The target is the sporulation protein Cse60 from Bacillales, possibly a single domain of it. The site is a stretch of β-sheet with its neighbouring loops and the edge of a helix, mixing hydrophobic side chains with charged ones. The binder is a nanobody, numbered sequentially along its chain.

Target sequence: MLKVKIFDEEHEADLEEAVNAFLESVPESRIRDVQYRVAVSDSLRRDDEPTIYCYSALILYRST

Starting nanobody: QVQLVESGGGLVQAGGSLRLSCAASGITYRIALMGWYRQAPGKERELVAGIRSRSGETYYADSVKGRFTISRDNAKNTVYLQMNSLKPEDTAVYYCAAIVLSFGLRDYWGQGTQVTVSS

The predicted pose of the binder on its target:
Amino acid sequence: MLKVKIFDEEHEADLEEAVNAFLESVPESRIRDVQYRVAVSDSLRRDDEPTIYCYSALILYRST
Amino acid sequence: QVQLVESGGGLVQAGGSLRLSCAASGITYRIALMGWYRQAPGKERELVAGIRSRSGETYYADSVKGRFTISRDNAKNTVYLQMNSLKPEDTAVYYCAAIVLSFGLRDYWGQGTQVTVSS
């Protein structure tokens, strides 16, 4: 059965760590796709507002 | 579903204090930032104070520094805004907001609570 696992982190290194931990649990032959996305809060940003990043990964895989 | 519920607004004389509360429910994803924005008639919505969930780092608009304090209760997903030394120019609708990580950034907003400071 095809499944999706989504990861969201505020920092790229944290995303890498989470994704790698998951990949250790799934045989490489079952990995179908890996997608990477970065979003940033520029549309909400003002001079005194913090910039927020979301580093995301989506992994499509076979559960069995 | 996600809900942000504000409370604590009202009418107060200049120099007075109010404490706003915002309780978040129904959030199943990681909150990156919670905070308070305000909008006065004819003006753009502006950040008043924010707090990052992971680091606890706080942010304040220059106009409120030293007078307002943001704090949180992570166990209750609740943020507070202590507003001291209130001025007529603080009069606005105050909105609680949460910026959430969910395959991107999503903003959730409360309905707003009116704060009116009379001279």
């Amino acid at each position: 059965m095809l499944k999706v696992k989504i990861f969201d982190e505020e920092h790229e290194a944290d995303l890498e760590e989470a994704v790698n931990a998951f990949l250790e649990s799934v045989p490489e032959s079952r990995i179908r796709d890996v997608q990477y996305r970065v979003a940033v809060s520029d549309s909400l940003r003002r001079d005194d507002e913090p910039t927020i990043y979301c580093y995301s990964a989506l992994i499509l895989y076979r559960s069995t | 579903q996600v809900q942000l519920v504000e409370s604590g607004g009202g009418l107060v004389q200049a120099g007075g204090s109010l404490r706003l509360s915002c309780a978040a429910s129904g959030i199943t994803y990681r909150i990156a930032l919670m905070g308070w924005y305000r909008q006065a008639p004819g003006k753009e919505r502006e950040l008043v104070a924010g707090i990052r969930s992971r680091s606890g780092e706080t942010y304040y608009a220059d106009s409120v520094k030293g007078r307002f304090t943001i704090s949180r209760d992570n166990a209750k997903n609740t943020v507070y805004l202590q507003m001291n030394s209130l001025k007529p120019e603080d009069t606005a609708v105050y909105y609680c907001a949460a910026i959430v990580l969910s395959f991107g950034l999503r903003d959730y907003w409360g309905q707003g609570t009116q704060v009116t400071v009379s001279s």

All structures and binding effects here are model predictions, and experiments might show something different. Each variant is compared with the parent sequence, meaning the best design up to that point.

## R52->Y and L101->Y

Binder R52, in CDR2, forms a salt bridge with target E10 and hydrogen-bonds to the T51 backbone, while L101, in CDR3, rests against target D8, E9, E10 and C54. With both swapped for tyrosine, predicted affinity falls. Y101 hydrogen-bonds to target E10, but Y52 only grazes the surface, the pose shifts, and binder R54 loses its salt bridge to target D14. Lost charge pairing may be responsible, though the two swaps cannot be separated.

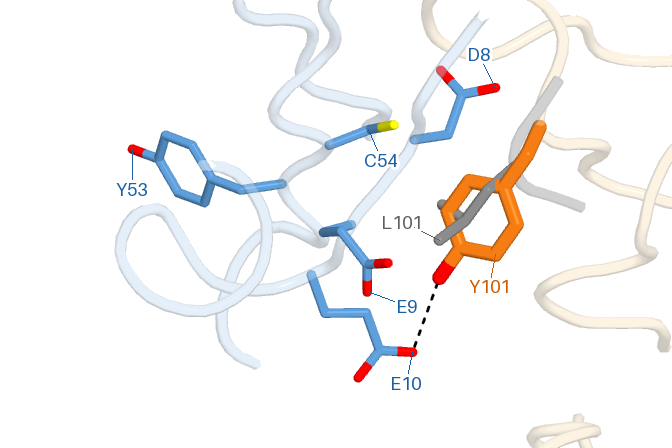
L101->Y beside target D8, E9, E10 and C54, with the old side chain gray, the new one orange and target residues blue. Throughout, dashed lines are the polar contacts of just the one model drawn; the discussion ignores those that don't recur across predictions.

## F103->R

F103, in CDR3, lies against target I6, R37, S56 and L58, and its backbone hydrogen-bonds to D8 and R37. Arginine here is predicted to be deleterious. It keeps only the contacts with target I6 and D8. A flat ring probably covers this partly hydrophobic patch better than a flexible cation, which target R37 may also repel.

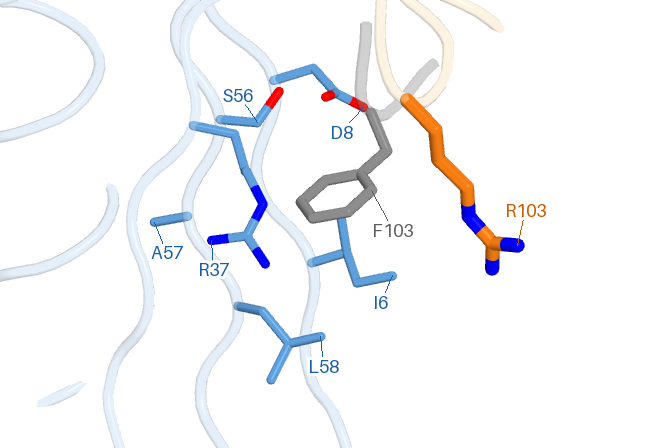
F103->R among target I6, R37, S56 and L58.

## L105->F

L105, also in CDR3, sits on target A39, V40, S41, I52 and C54. The swap to phenylalanine brings a predicted loss. The ring additionally reaches target Y53, but binder I99 loses target I52 and L101 loses E10, suggesting that the extra bulk unsettles the loop in this parent sequence.

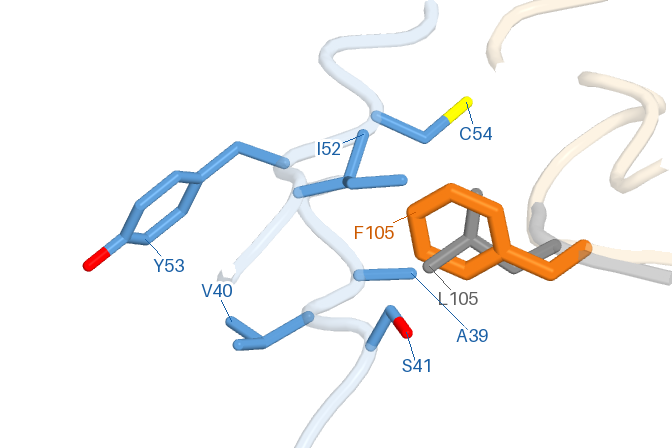
L105->F against target A39, V40, S41, I52, Y53 and C54.

## S102->R

S102, in CDR3, only brushes target D8. Arginine is predicted to be neutral. It forms no salt bridge with that aspartate, so the added charge seems to go unused.

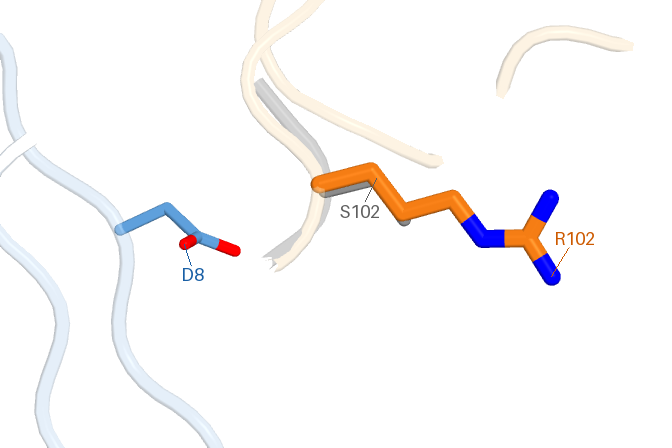
S102->R near target D8.

## I99->V and R106->K

In CDR3, I99 contacts target I52, while R106 has no lasting partner. Shortening both leaves predicted affinity about the same. V99 hardly reaches target I52, K106 stays free, and binder R30 moves its salt bridge from target E9 to D8. The isoleucine contact apparently contributes little.

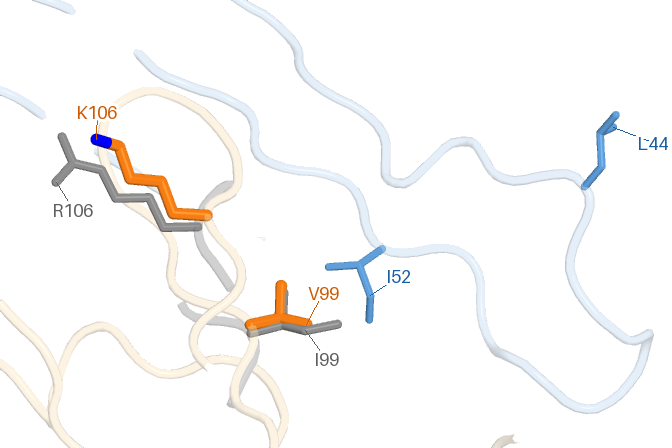
I99->V and R106->K, shown with target L44 and I52.

## L33->M

L33, in CDR1, leans on target P50 and I52. Methionine makes no appreciable difference to predicted affinity. It touches the same residues, as might be expected from a hydrophobic side chain of similar size.

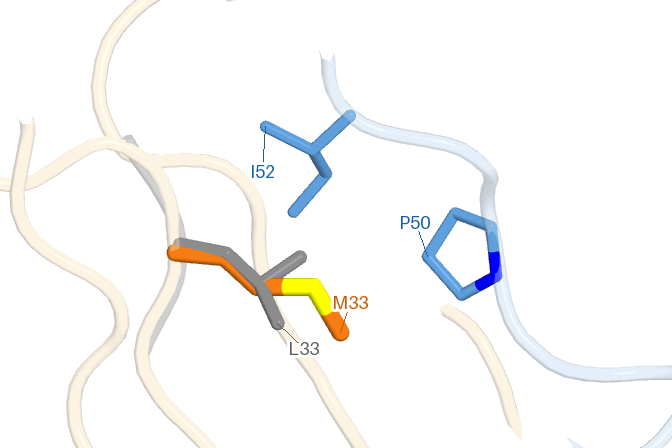
L33->M against target P50 and I52.

## I99->L

This swap moves the branch point of the side chain that meets target I52. Predicted affinity rises, and the variant becomes the parent sequence. L99 still contacts target I52, while binder Y37 gains a hydrogen bond to target E49 and Y59 settles against that glutamate. Binder R30 loses its salt bridge to target E9, and R52 its bond to the T51 backbone. Leucine's shape may seat the nanobody better, although the contacts give no clear explanation.

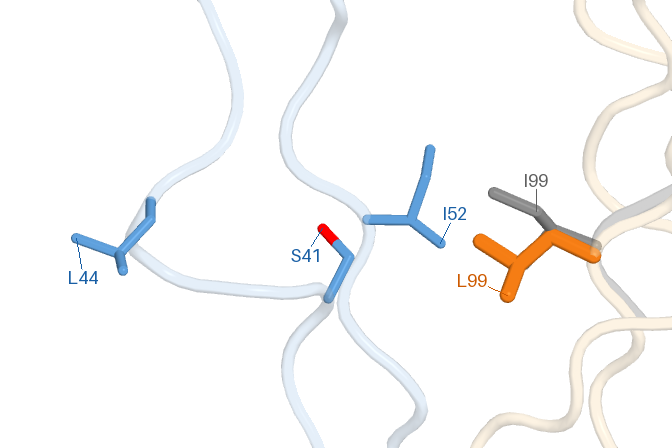
I99->L near target S41, L44 and I52.

## S102->N

Asparagine replaces the serine that lightly touches target D8. The predicted effect is negative. N102 makes the same faint contact, while binder Y37 loses its hydrogen bond to target E49 and Y59 leaves P50. Since arginine is tolerated here, size is an unlikely cause, and the effect may be indirect.

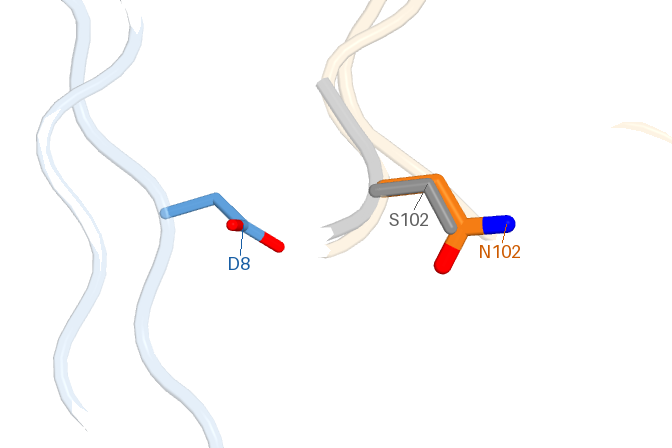
S102->N near target D8.

## R30->G

R30, in CDR1, lies along target D8 and hydrogen-bonds to its backbone. With glycine, predicted affinity decreases sharply. Position 30 loses its hold on the target, the salt bridge from binder R54 to target D14 breaks, and binder E57 ends up near the like-charged target E49. Glycine may loosen CDR1 as well as removing a contact.

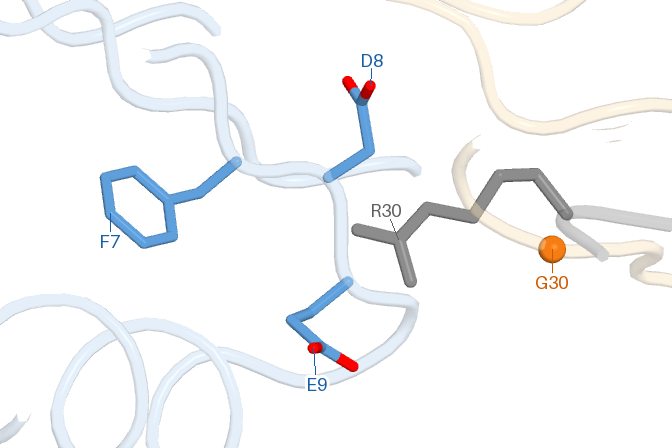
R30->G beside target F7, D8 and E9.

## L33->D and L101->G

In this parent sequence, L33 contacts target I52, and L101 covers target D8, E9, E10 and C54. Swapping them for aspartate and glycine gives a large predicted loss. The variant has no reliable pose, so its contacts cannot be read. Placing a charge by a hydrophobic residue and stripping a side chain from CDR3 could each be costly.

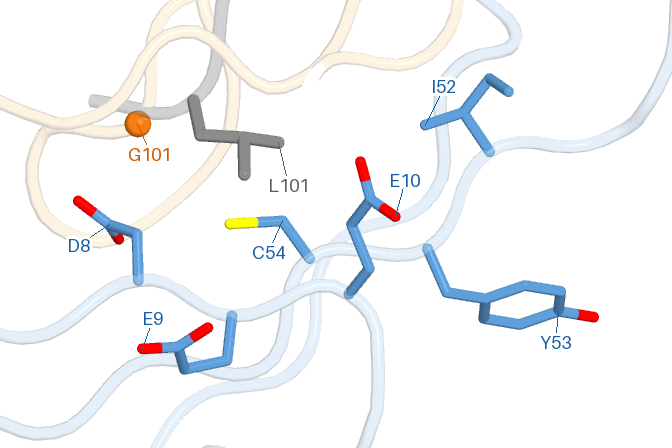
L101->G, shown with target D8, E9, E10, I52 and C54.

## L99->H and S102->N

L99 rests on target I52, and S102 skims target D8. Predicted affinity decreases when they become histidine and asparagine. Both new residues keep those contacts, but binder Y37 and Y59 let go of target E49. S102->N is already deleterious alone in the predictions, so histidine cannot be singled out.

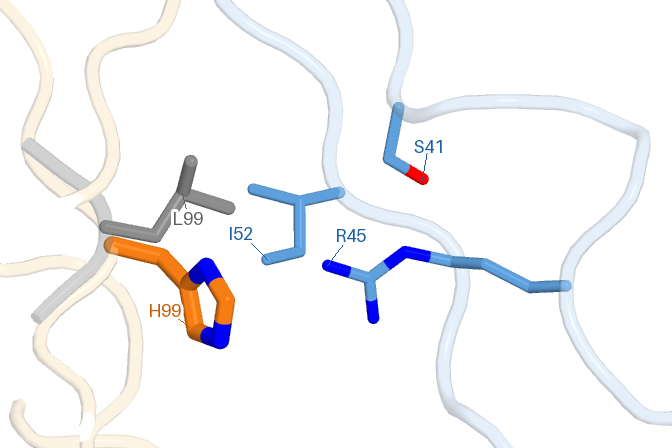
L99->H near target S41, R45 and I52.

## L33->R and S55->D

L33 touches target I52, whereas S55, in CDR2, makes no persistent contact. The pair of swaps is predicted to be beneficial, and both join L99 in the parent sequence.

The pose shifts. R33 lies against target L44 and I52, hydrogen-bonds to the L44 backbone and forms a salt bridge with E49. Binder R52 switches from target E10 to E49, R30 regains E9, and framework L47 meets target L44. Arginine plausibly suits this spot because its aliphatic stem can pack while its tip reaches polar partners. D55 stays off the target, but without single swaps the credit cannot be divided.

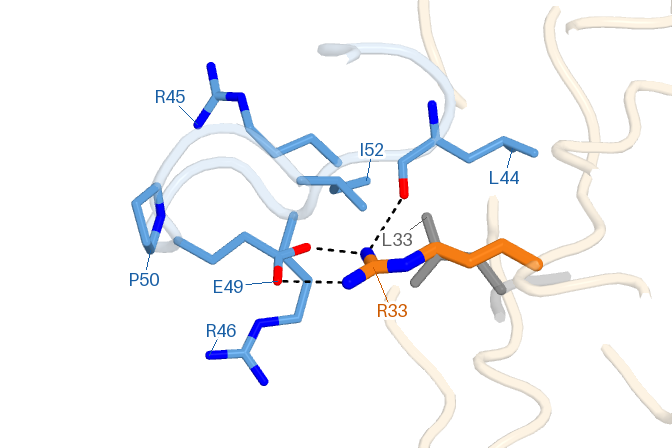
L33->R among target L44, R45, R46, E49 and I52.

## E57->Q and L99->V

E57, in CDR2, forms a salt bridge with target R46, and L99 contacts target I52. With glutamine and valine in their place, predicted affinity falls steeply. Q57 keeps only a hydrogen bond and packing with target R46, V99 moves to target S43 and L44, and binder R52 loses E49. Valine is tolerated in an earlier variant, which casts suspicion on the lost charge, but the pose has since changed and either swap could matter.

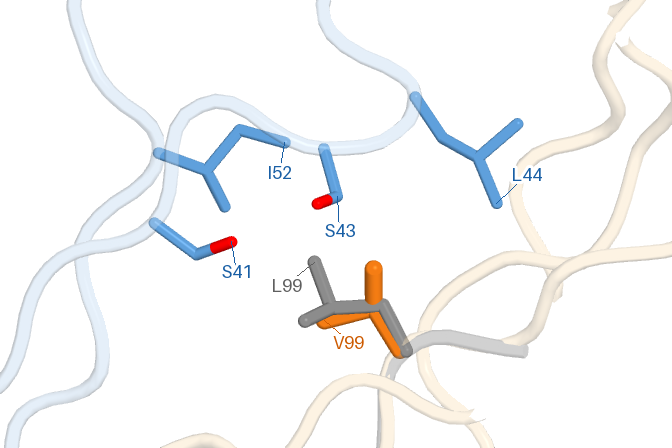
L99->V near target S41, S43, L44 and I52.

## R33->D

This swap reverses the charge of the residue that engages target L44, I52 and E49. The predicted effect is strongly negative. D33 still touches target L44 and finds a salt bridge with R45, but the bridges from binder R33 and R52 to target E49 disappear, as does that from E57 to target R46. One new charge pair seems unable to replace this network.

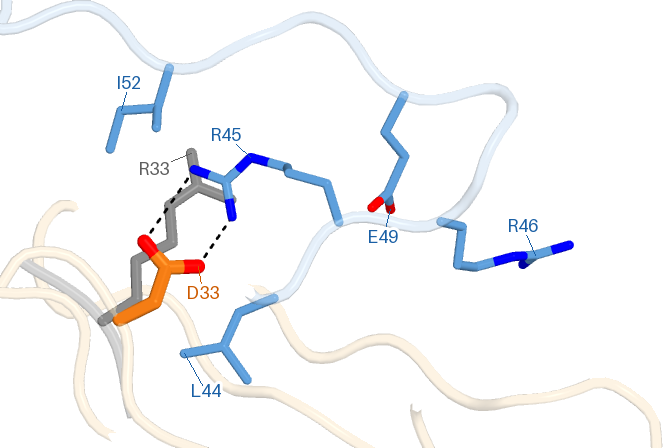
R33->D among target L44, R45, R46, E49 and I52.

## R30->Y

R30 now hydrogen-bonds to the backbone of target D8 and pairs with E9. Tyrosine leaves predicted affinity essentially unchanged. Y30 only grazes target E10, so the arginine's bonds look dispensable in this pose. The earlier predicted loss with glycine may reflect flexibility or the different parent sequence more than charge.

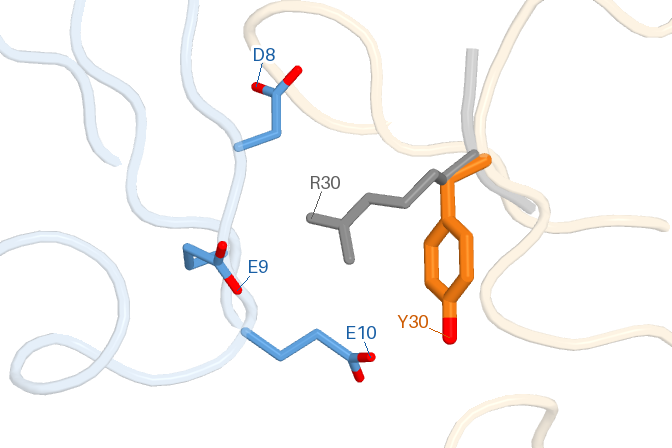
R30->Y near target D8, E9 and E10.

## L105->F in the shifted pose

L105 now reaches target Y53 as well as A39, V40, S41, I52 and C54. This time phenylalanine is predicted to be neutral. It covers the same residues, while binder L99 loses target I52 and L101 loses E10. The shifted pose may accommodate the ring more easily, but the bulk adds no predicted gain.

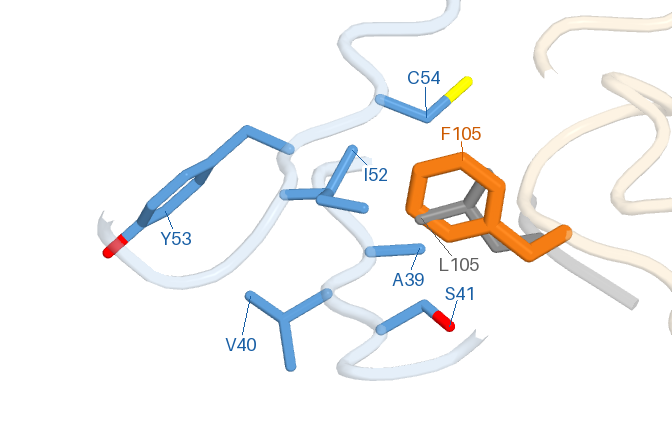
L105->F against target A39, V40, S41, I52, Y53 and C54.

## S102->R in the shifted pose

S102 remains at the fringe of target D8. With arginine, predicted affinity holds steady. Again no salt bridge forms, suggesting that this position is poorly placed to use the nearby acid.

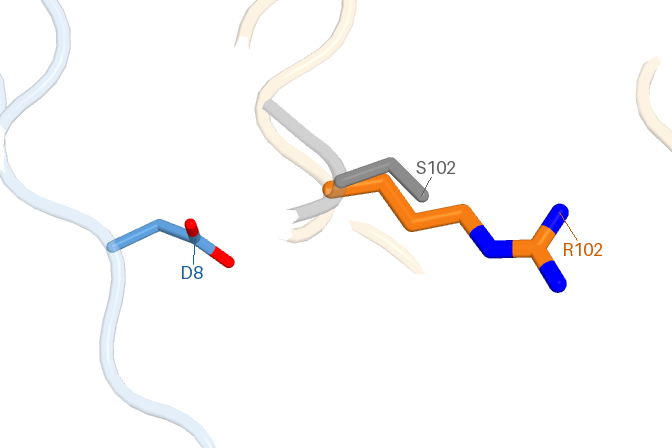
S102->R beside target D8.

## M34->L

M34, in CDR1, makes only glancing contact with target L44. The swap to leucine has no clear predicted effect. The contact stays marginal, probably because this side chain mainly faces the nanobody's core.

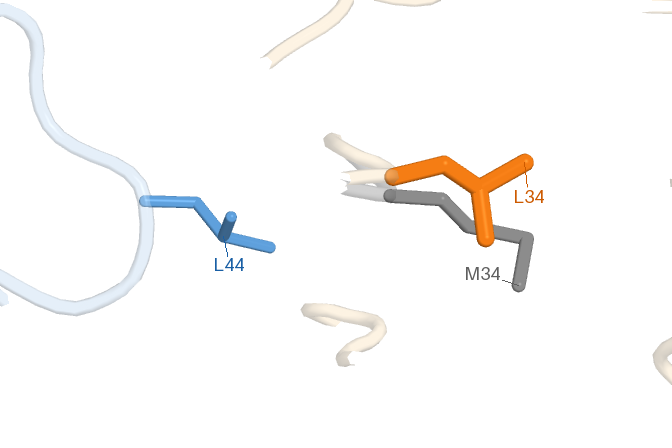
M34->L near target L44.

## R54->S

R54, in CDR2, lies against and hydrogen-bonds to target H11, and forms a salt bridge with D14. Serine is predicted to be neutral. S54 gives up all of these and scarcely touches target E10. Such bonds at the rim may be worth little because water competes for them.

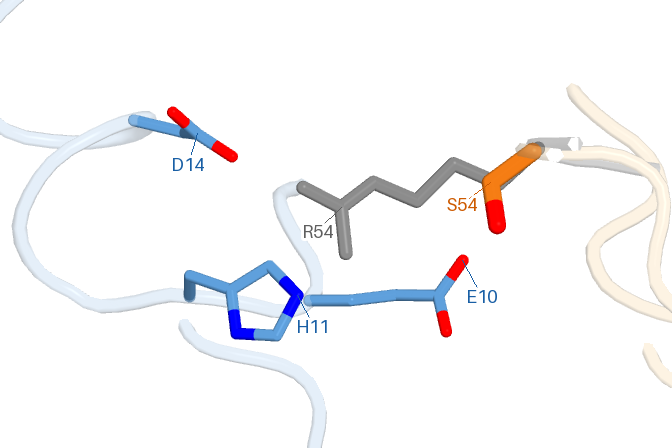
R54->S near target E10, H11 and D14.

## What the target wants

The best design carries L33->R, S55->D and I99->L. Its predicted affinity is far above that of the starting nanobody, with moderate confidence in the modelled interface.

Final nanobody: QVQLVESGGGLVQAGGSLRLSCAASGITYRIARMGWYRQAPGKERELVAGIRSRDGETYYADSVKGRFTISRDNAKNTVYLQMNSLKPEDTAVYYCAALVLSFGLRDYWGQGTQVTVSS

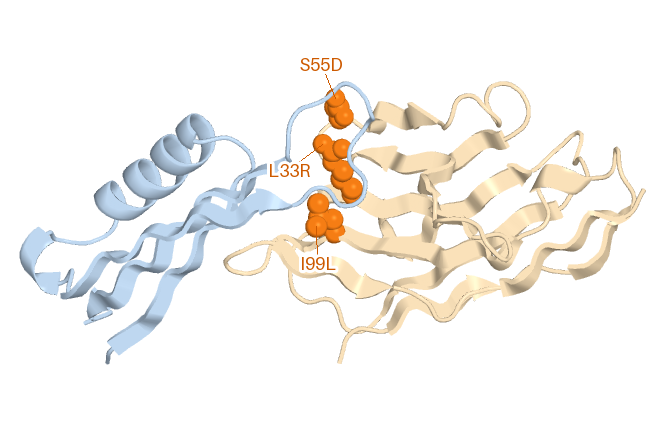
The final complex, with the target pale blue, the binder pale orange and the side chains that differ from the start as orange spheres.

The predictions favor a hydrophobic CDR3 laid across the sheet. That means phenylalanine at binder 103 over target I6, R37, S56 and L58, leucine at 105 over A39 to S41 and I52 to C54, and leucine at 99 against I52. Leucine at 101 is worth keeping, although it is only ever swapped alongside another residue.

At the target loop from L44 to E49, they favor matched charges: binder R33 and R52 facing target E49, and binder E57 facing target R46. Binder Y37, L47 and Y59 pack around target L44. Of these binder positions, 33 has the most direct support, from its charge reversal.

The predictions argue against an acid at binder 33, arginine at 103, glycine at 30 and asparagine at 102, and extra bulk at 105 is neutral at best. In the final pose they tolerate tyrosine at 30, leucine at 34, serine at 54 and arginine at 102, so the salt bridges to target E9 and D14 appear optional.